# Mutational analysis of a minibinder against PhoU

The target was the phosphate-specific transport system accessory protein PhoU, from Bacillota.

Target sequence: MRKRFDDELRHLNDLVLEMASLNESAIKKAISLLDEKDKDIAEEVIQDEKRTDQYEKIIQDQCLKIFVEQQPAASDLRRVSSALKMITDLERIGDNARDIAEICMGLADDGDTTSLPLIKEMAEATVNLLNRSIDSFVNLDLDLAKKIDDEDDVIDNYFVMIRDQLIDIIKSDFNPAAAIDYIMIAKYLERISDHGVNIAYWVIFTIEGSRS

Starting binder sequence: LDLSPKARARFLRVYYRVFNAFMEAVSEAGGSGELEPEAARSFHKALRKILREHGLGHLVAESDALNN

In silico complex, binder last:
Amino acid sequence: MRKRFDDELRHLNDLVLEMASLNESAIKKAISLLDEKDKDIAEEVIQDEKRTDQYEKIIQDQCLKIFVEQQPAASDLRRVSSALKMITDLERIGDNARDIAEICMGLADDGDTTSLPLIKEMAEATVNLLNRSIDSFVNLDLDLAKKIDDEDDVIDNYFVMIRDQLIDIIKSDFNPAAAIDYIMIAKYLERISDHGVNIAYWVIFTIEGSRS
Amino acid sequence: LDLSPKARARFLRVYYRVFNAFMEAVSEAGGSGELEPEAARSFHKALRKILREHGLGHLVAESDALNN
Repeated sequence: MRKRFDDELRHLNDLVLEMASLNESAIKKAISLLDEKDKDIAEEVIQDEKRTDQYEKIIQDQCLKIFVEQQPAASDLRRVSSALKMITDLERIGDNARDIAEICMGLADDGDTTSLPLIKEMAEATVNLLNRSIDSFVNLDLDLAKKIDDEDDVIDNYFVMIRDQLIDIIKSDFNPAAAIDYIMIAKYLERISDHGVNIAYWVIFTIEGSRS
Repeated sequence: LDLSPKARARFLRVYYRVFNAFMEAVSEAGGSGELEPEAARSFHKALRKILREHGLGHLVAESDALNN
């Protein structure tokens, strides 16, 4: 029974890692559309979002199977429950990546050639935060989970810097519609980071029995 | 577990209701490890009972037979 539960939990962790990997790929592909319009890459982001929806269902079924077949005790009950809760955050990250791709394709269709390298830096920091949040869950790393909230400050600072850069550009007769589009991209990246922080809070719940 | 969309939604609603009661019991005990095993047993008892009442008893019956 203990060996079977460990196998089912390992399977669950593998599924969560696969879903997170899709999110990472989708964010990177969506942001790459700022450099060059590519309908095939935009379609790949849509397909990645559809796959994250499928993984959510698969992971739900795996969690429910564990509850029925294994009846996990105490802290293991919290661990499986946290996985069931955090896949909502992971699914929403996939939605946000698709939304970013749509904005990027619209900017390209409008002929926008603005260069904002801070958005790519923000995306890299966001993906790193997400990966570290997932690592904290898989490894039950309380110390890492508690640091994720501080790492979110980096993302918040990128948002402020991008906003300030756009304000300066608007003073130079910049298209206001494009400026709104760039702010929305940064906003979606900030939302992805917020979901990563929420995942870290589920890790703290798993280990300590309450969320701060 | 290969649940239809309706069956999955029903299972999840039952799960969240029972889990919220578990969370309240753990919170009132201050996260105490000693009270949590009893709360976990109560969670499983409530989950299995409510699943039977909502037409998902086949999931419970198969598991019970496997365990004794």

All structures were modeled, and every effect on binding is a prediction drawn from them rather than a measurement.

## 1. M23I

The first mutation replaced M23, a residue of binder helix 1 that rested against target F205, with isoleucine. The mutant outperformed the starting design in silico by a wide margin, and M23I was carried forward.

I23 reached target W202 as well as F205, and the binder shifted its pose. New hydrogen bonds joined the backbone of binder L1 to target D61, and binder R8 to target Q60 and the K57 backbone, while binder L1, R8 and F11 each lost some packing. A compact, β-branched side chain probably suited these aromatic rings better than flexible methionine, although the benefit may also have come from the new pose.

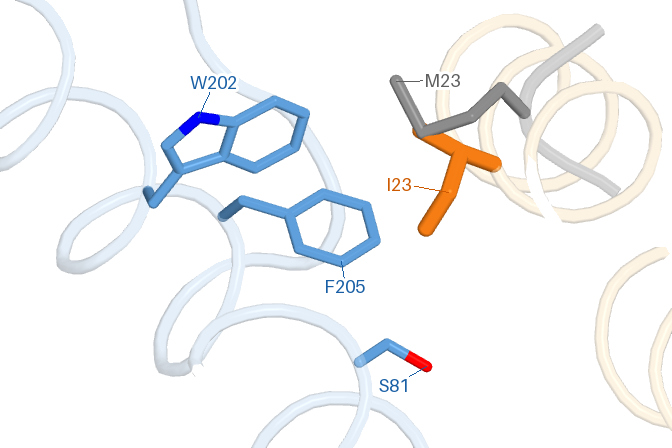
M23I near target S81, W202 and F205, with the old binder laid onto the new pose, the old side chain in gray, the new one in orange and target residues in blue. Throughout, dashed lines are the polar contacts of just the one model drawn; some don't hold up in repeat predictions, and the text doesn't count them.

## 2. F22M

Binder F22, also in helix 1, lay against target L77 and was changed to methionine. In silico, this mutant greatly underperformed the best design so far. It could not be placed reliably on the target, so its contacts were unknown. The broad, rigid ring may have provided a hydrophobic surface that a slender chain could not reproduce.

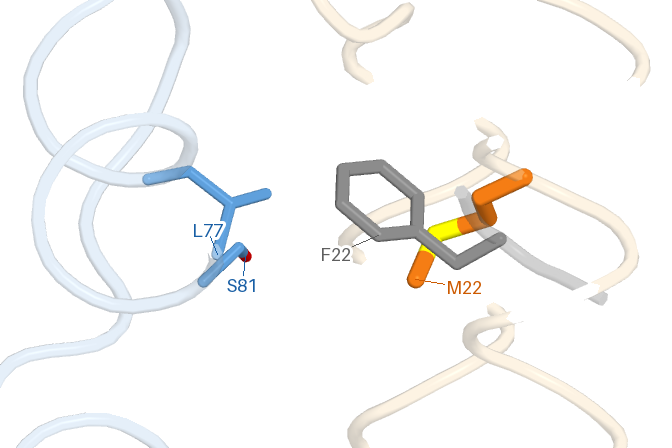
F22M laid onto the earlier design's pose, with target L77 and S81.

## 3. L12I

L12I moved the branch point of a helix 1 side chain that touched target Q60. The result was a mutant that severely underperformed the best design so far in silico. No dependable pose emerged, and the contacts did not explain so large an effect from so conservative a mutation in this background.

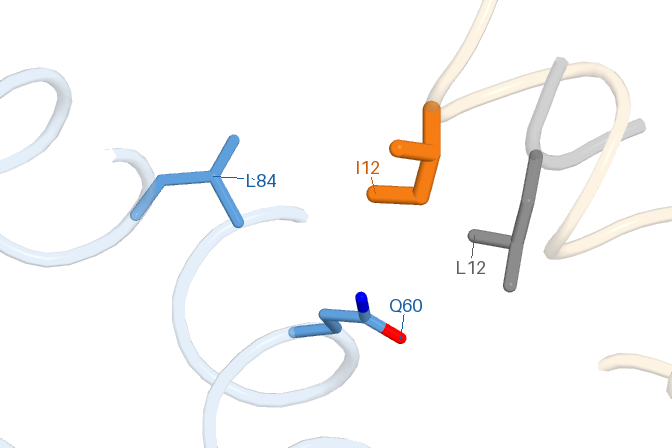
L12I beside target Q60 and L84.

## 4. L1K

In the binder's N-terminal loop, L1 leaned on target L64 and made a backbone hydrogen bond to target D61. With lysine in its place, the design heavily underperformed the best design so far in silico.

The position of the mutant on the target was uncertain. Because lysine can make the same backbone bond, the likelier cause was the exchange of a hydrophobic side chain for a charged one next to target L64.

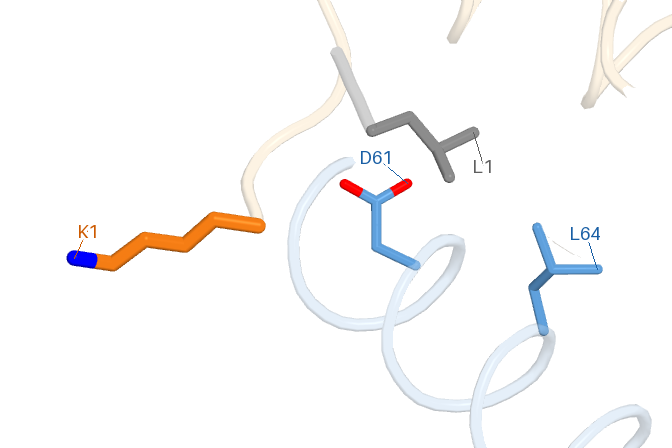
L1K superimposed on the earlier design's pose, with target D61 and L64.

## 5. R8Q

R8Q removed the charge from a helix 1 residue that formed a salt bridge with target D61, lay along target K57, and hydrogen-bonded to target Q60 and the K57 backbone. Compared with the best design so far, the mutant underperformed sharply in silico.

Modeling gave no trustworthy arrangement of the complex. Glutamine can donate hydrogen bonds, but it is shorter than arginine and neutral, so it probably could not sustain this polar network.

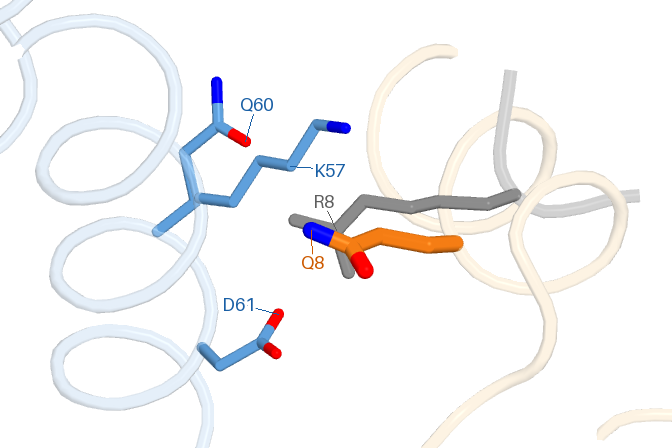
R8Q placed in the earlier design's pose, with target K57, Q60 and D61.

## 6. F11M

Methionine was substituted for binder F11, whose ring projected from helix 1 onto target L64. The mutant underperformed in silico, falling far below the best design so far, and lacked a well-defined pose. Since both side chains are nonpolar, the result suggested that the size or shape of the ring mattered in addition to its hydrophobicity.

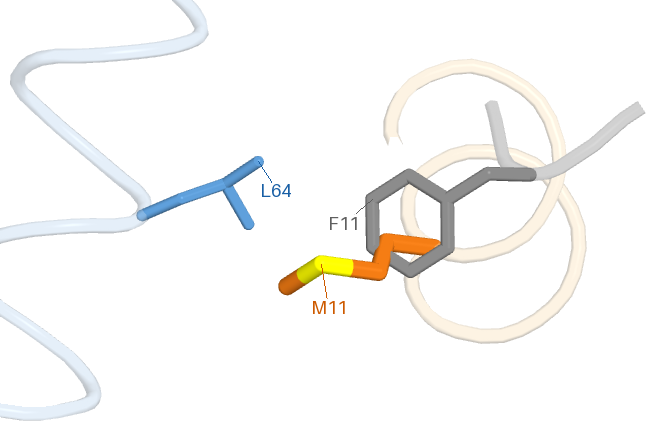
F11M next to target L64.

## 7. N67Y

N67, in binder helix 3, hydrogen-bonded to the backbone of target E69 and was mutated to tyrosine. This design underperformed the best design so far in silico by a large margin, leaving M23I as the only retained mutation.

Y67 found no stable partner on the target, and binder Y15 lost a hydrogen bond to the backbone of target L64. The bulky ring may have been hard to accommodate, disturbing how the binder sat even at positions distant in sequence.

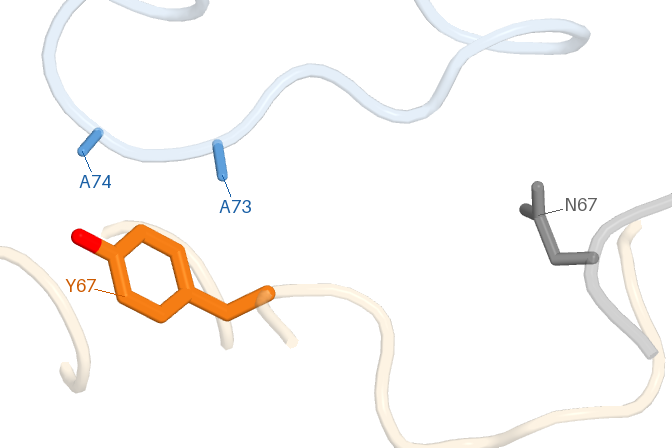
N67Y, with the old binder laid onto the new pose and target A73 and A74 drawn.

## 8. S63A

S63A removed the hydroxyl from a helix 3 residue that touched target V68 and hydrogen-bonded to its backbone. The mutant outperformed the best design so far in silico, and S63A was kept alongside M23I.

A63 nestled against target V68 and E69, while binder L51 gained contact with target V68 and binder L66 with target E69. Closer packing apparently outweighed the lost hydrogen bond. Alanine also favors helices and is less costly to bury than serine, either of which could have contributed.

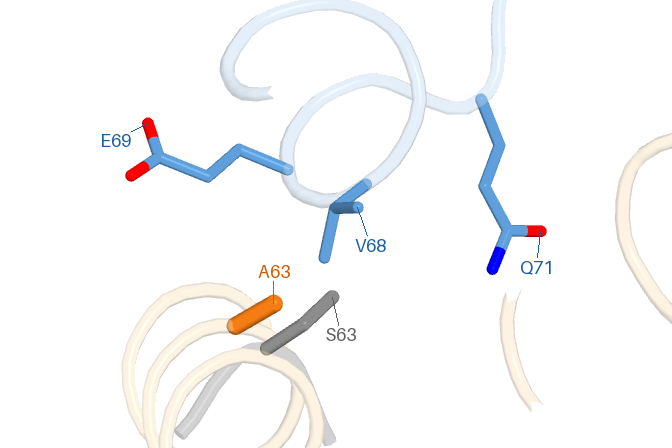
S63A with target V68, E69 and Q71.

## 9. F19V

Binder F19 extended from helix 1 across target F67, S81, L84 and K85, and was replaced by the much smaller valine. In silico, the mutant outperformed the best design so far, making M23I/S63A/F19V the new reference.

V19 touched only target S81 and L84, but its neighbors did more: binder F22 now met target R78, and binder I23 met target S81 and K85. The contact between binder L51 and target V68 was lost. Removing the ring plausibly let this stretch of helix 1 settle closer to the target.

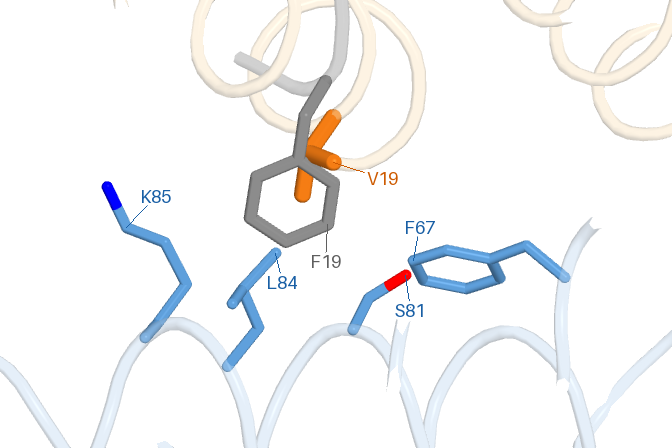
F19V among target F67, S81, L84 and K85.

## 10. S27E

S27E introduced a negative charge at a helix 1 position that only grazed target F205, G209 and S210. The mutant was level with the best design so far in silico and was not retained. E27 lay against target F205 but formed no salt bridge, so any benefit from its longer side chain was probably marginal.

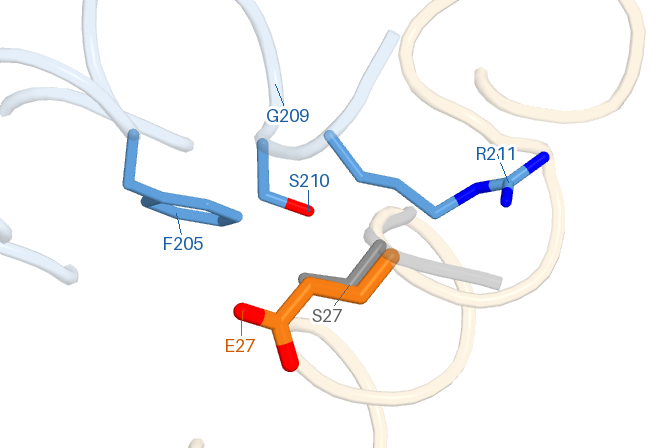
S27E near target F205, G209, S210 and R211.

## 11. L12I

L12I was now made in the M23I/S63A/F19V background, where binder L12 still touched target Q60. Here it roughly matched the best design so far in silico, and leucine was kept.

I12 preserved the contact with target Q60. Binder Y15 also came against that residue, and binder Y16 gained contact with target K85 and a hydrogen bond to the target L84 backbone. The contrast with mutant 3 suggested that S63A, F19V or both had made the interface more tolerant of a change in shape at this position.

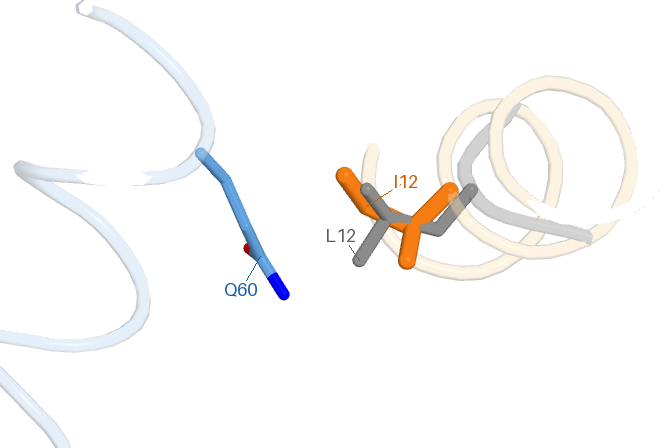
L12I beside target Q60.

## 12. Y15F

Y15, in binder helix 1, set its ring against target L64, F67 and L84 and hydrogen-bonded to the target backbone at Q60 and L64. Mutating it to phenylalanine made little difference in silico relative to the best design so far, and tyrosine stayed.

F15 kept the ring contacts without the hydrogen bonds, and binder L1 lost its packing against target D61. The ring therefore seemed to supply most of what this hydrophobic patch required.

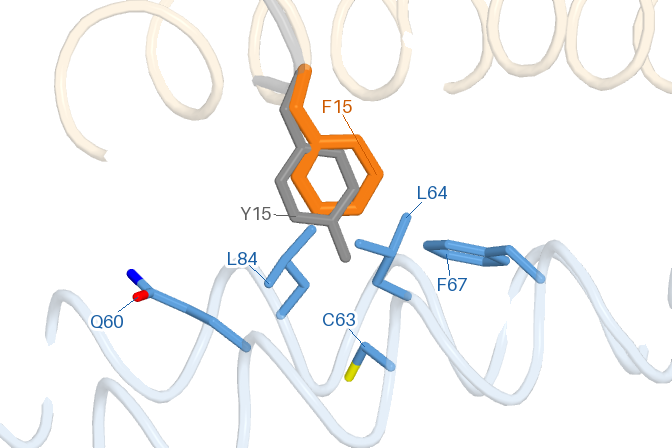
Y15F with target Q60, C63, L64, F67 and L84.

## 13. N20E

Glutamate replaced binder N20, a helix 1 residue hydrogen-bonded to target K85. The mutant performed on a par with the best design so far in silico and was set aside. E20 lay along target K85 and formed a salt bridge with it. The cost of drawing charged groups out of water may have offset the added attraction.

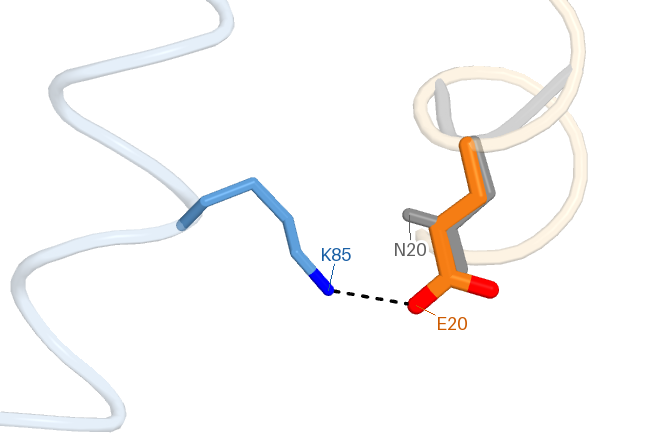
N20E next to target K85.

## 14. I23V

I23V trimmed one carbon from the helix 1 side chain that contacted target S81, K85, W202 and F205. In silico, the mutant was comparable to the best design so far, which kept its isoleucine.

V23 held on to target W202 and F205 but no longer reached S81 or K85, and binder V19 picked up contact with target K85. This was consistent with a β-branched side chain against the aromatic rings being the important feature.

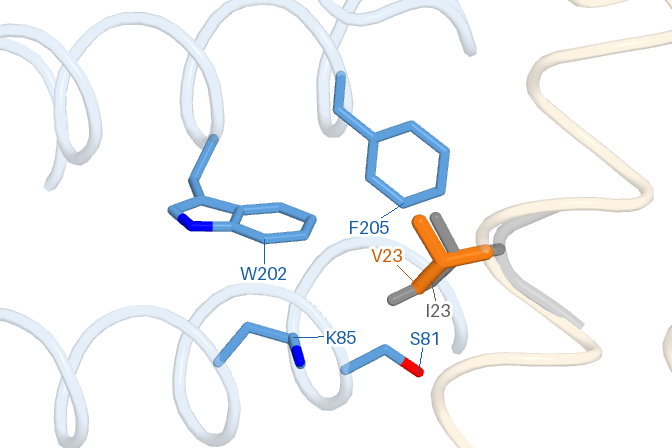
I23V among target S81, K85, W202 and F205.

## 15. V26L

Binder V26, which sat against target F205 and G209 from helix 1, was enlarged to leucine. The mutant neither outperformed nor underperformed the best design so far in silico, and it was not carried forward.

L26 touched target R78 and F205, and a hydrogen bond appeared between the backbones of binder S32 and target E208. Contact with target G209 was lost, as was that between binder I23 and target S81, so gains and losses may have canceled.

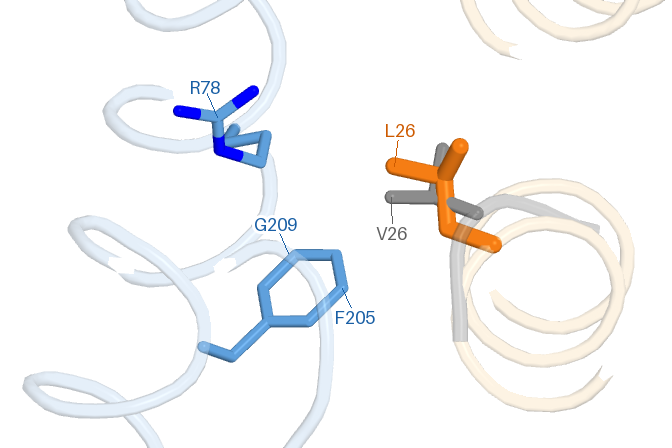
V26L near target R78, F205 and G209.

## 16. L47F

L47F placed an aromatic ring at a helix 2 position that contacted target L64 and F67. The outcome in silico was much the same as for the best design so far, and leucine was retained.

F47 had the same partners, while binder V19 gained contact with target F67 and binder L51 with target V68. The site appeared to have room for a larger hydrophobic residue without needing one.

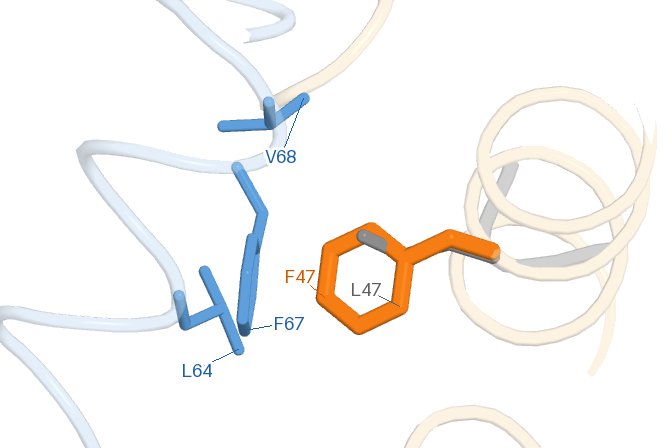
L47F with target L64, F67 and V68.

## 17. N67G

Binder N67, which by now hydrogen-bonded to target R4 as well as the E69 backbone, was changed to glycine. This helix 3 mutant ran about even with the best design so far in silico and was not adopted.

G67 made no lasting contact with the target, so the asparagine's hydrogen bonds seemed dispensable in this background. That pointed to tyrosine's bulk as the problem in mutant 7, although the two mutations were made in different backgrounds.

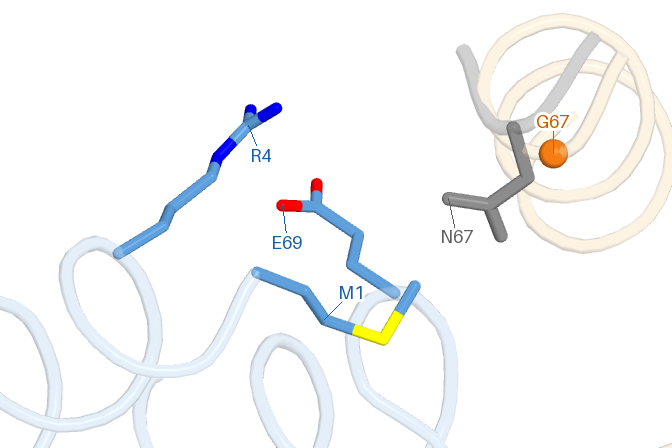
N67G near target M1, R4 and E69.

## The best design and what the predictions favored

The best design overall was M23I/S63A/F19V, obtained as mutant 9, which far outperformed the starting design in silico and had a confidently predicted interface.

Final binder sequence: LDLSPKARARFLRVYYRVVNAFIEAVSEAGGSGELEPEAARSFHKALRKILREHGLGHLVAEADALNN

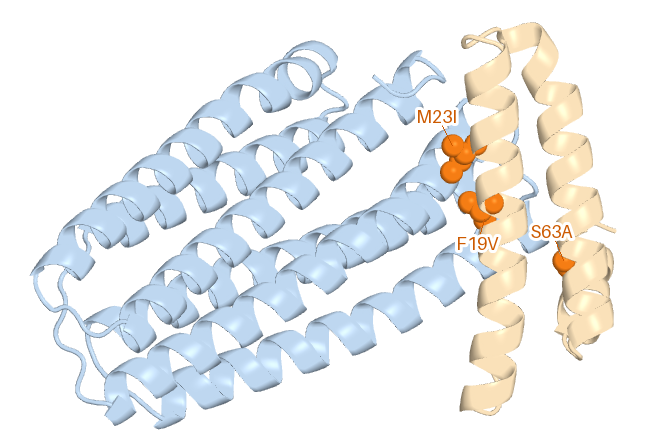
The whole final complex, with the target in pale blue, the binder in pale orange and the side chains that differ from the start as orange spheres.

Helix 1 supplied most of the modeled interface. The predictions favored arginine at binder position 8, facing target K57, Q60 and D61; leucine at 1 and phenylalanine at 11, against target L64; and phenylalanine at 22, against target L77 and R78. Each preference rested on a single substitution in the M23I background. The hydrophobic surface around target L64 and F67 accepted tyrosine or phenylalanine at binder position 15, and leucine or phenylalanine at 47. In helix 2, binder E36 paired with target R78, binder F43 covered target F67 and L77, and binder H44 engaged the target loop at Q71 and P72, but their importance was not tested.

Elsewhere the predictions favored compact nonpolar side chains: valine at binder position 19, against target S81 and L84; isoleucine or valine at 23, against target W202 and F205; and alanine at 63, against target V68 and E69. Added charge at binder positions 20 or 27 and added bulk at 26 or 47 brought no predicted gain. The changes to avoid, according to the models, were methionine in place of the rings at 11 or 22, lysine at 1, loss of the charge at 8 and tyrosine at 67, along with isoleucine at 12, which was tolerated only once positions 19 and 63 carried their smaller side chains.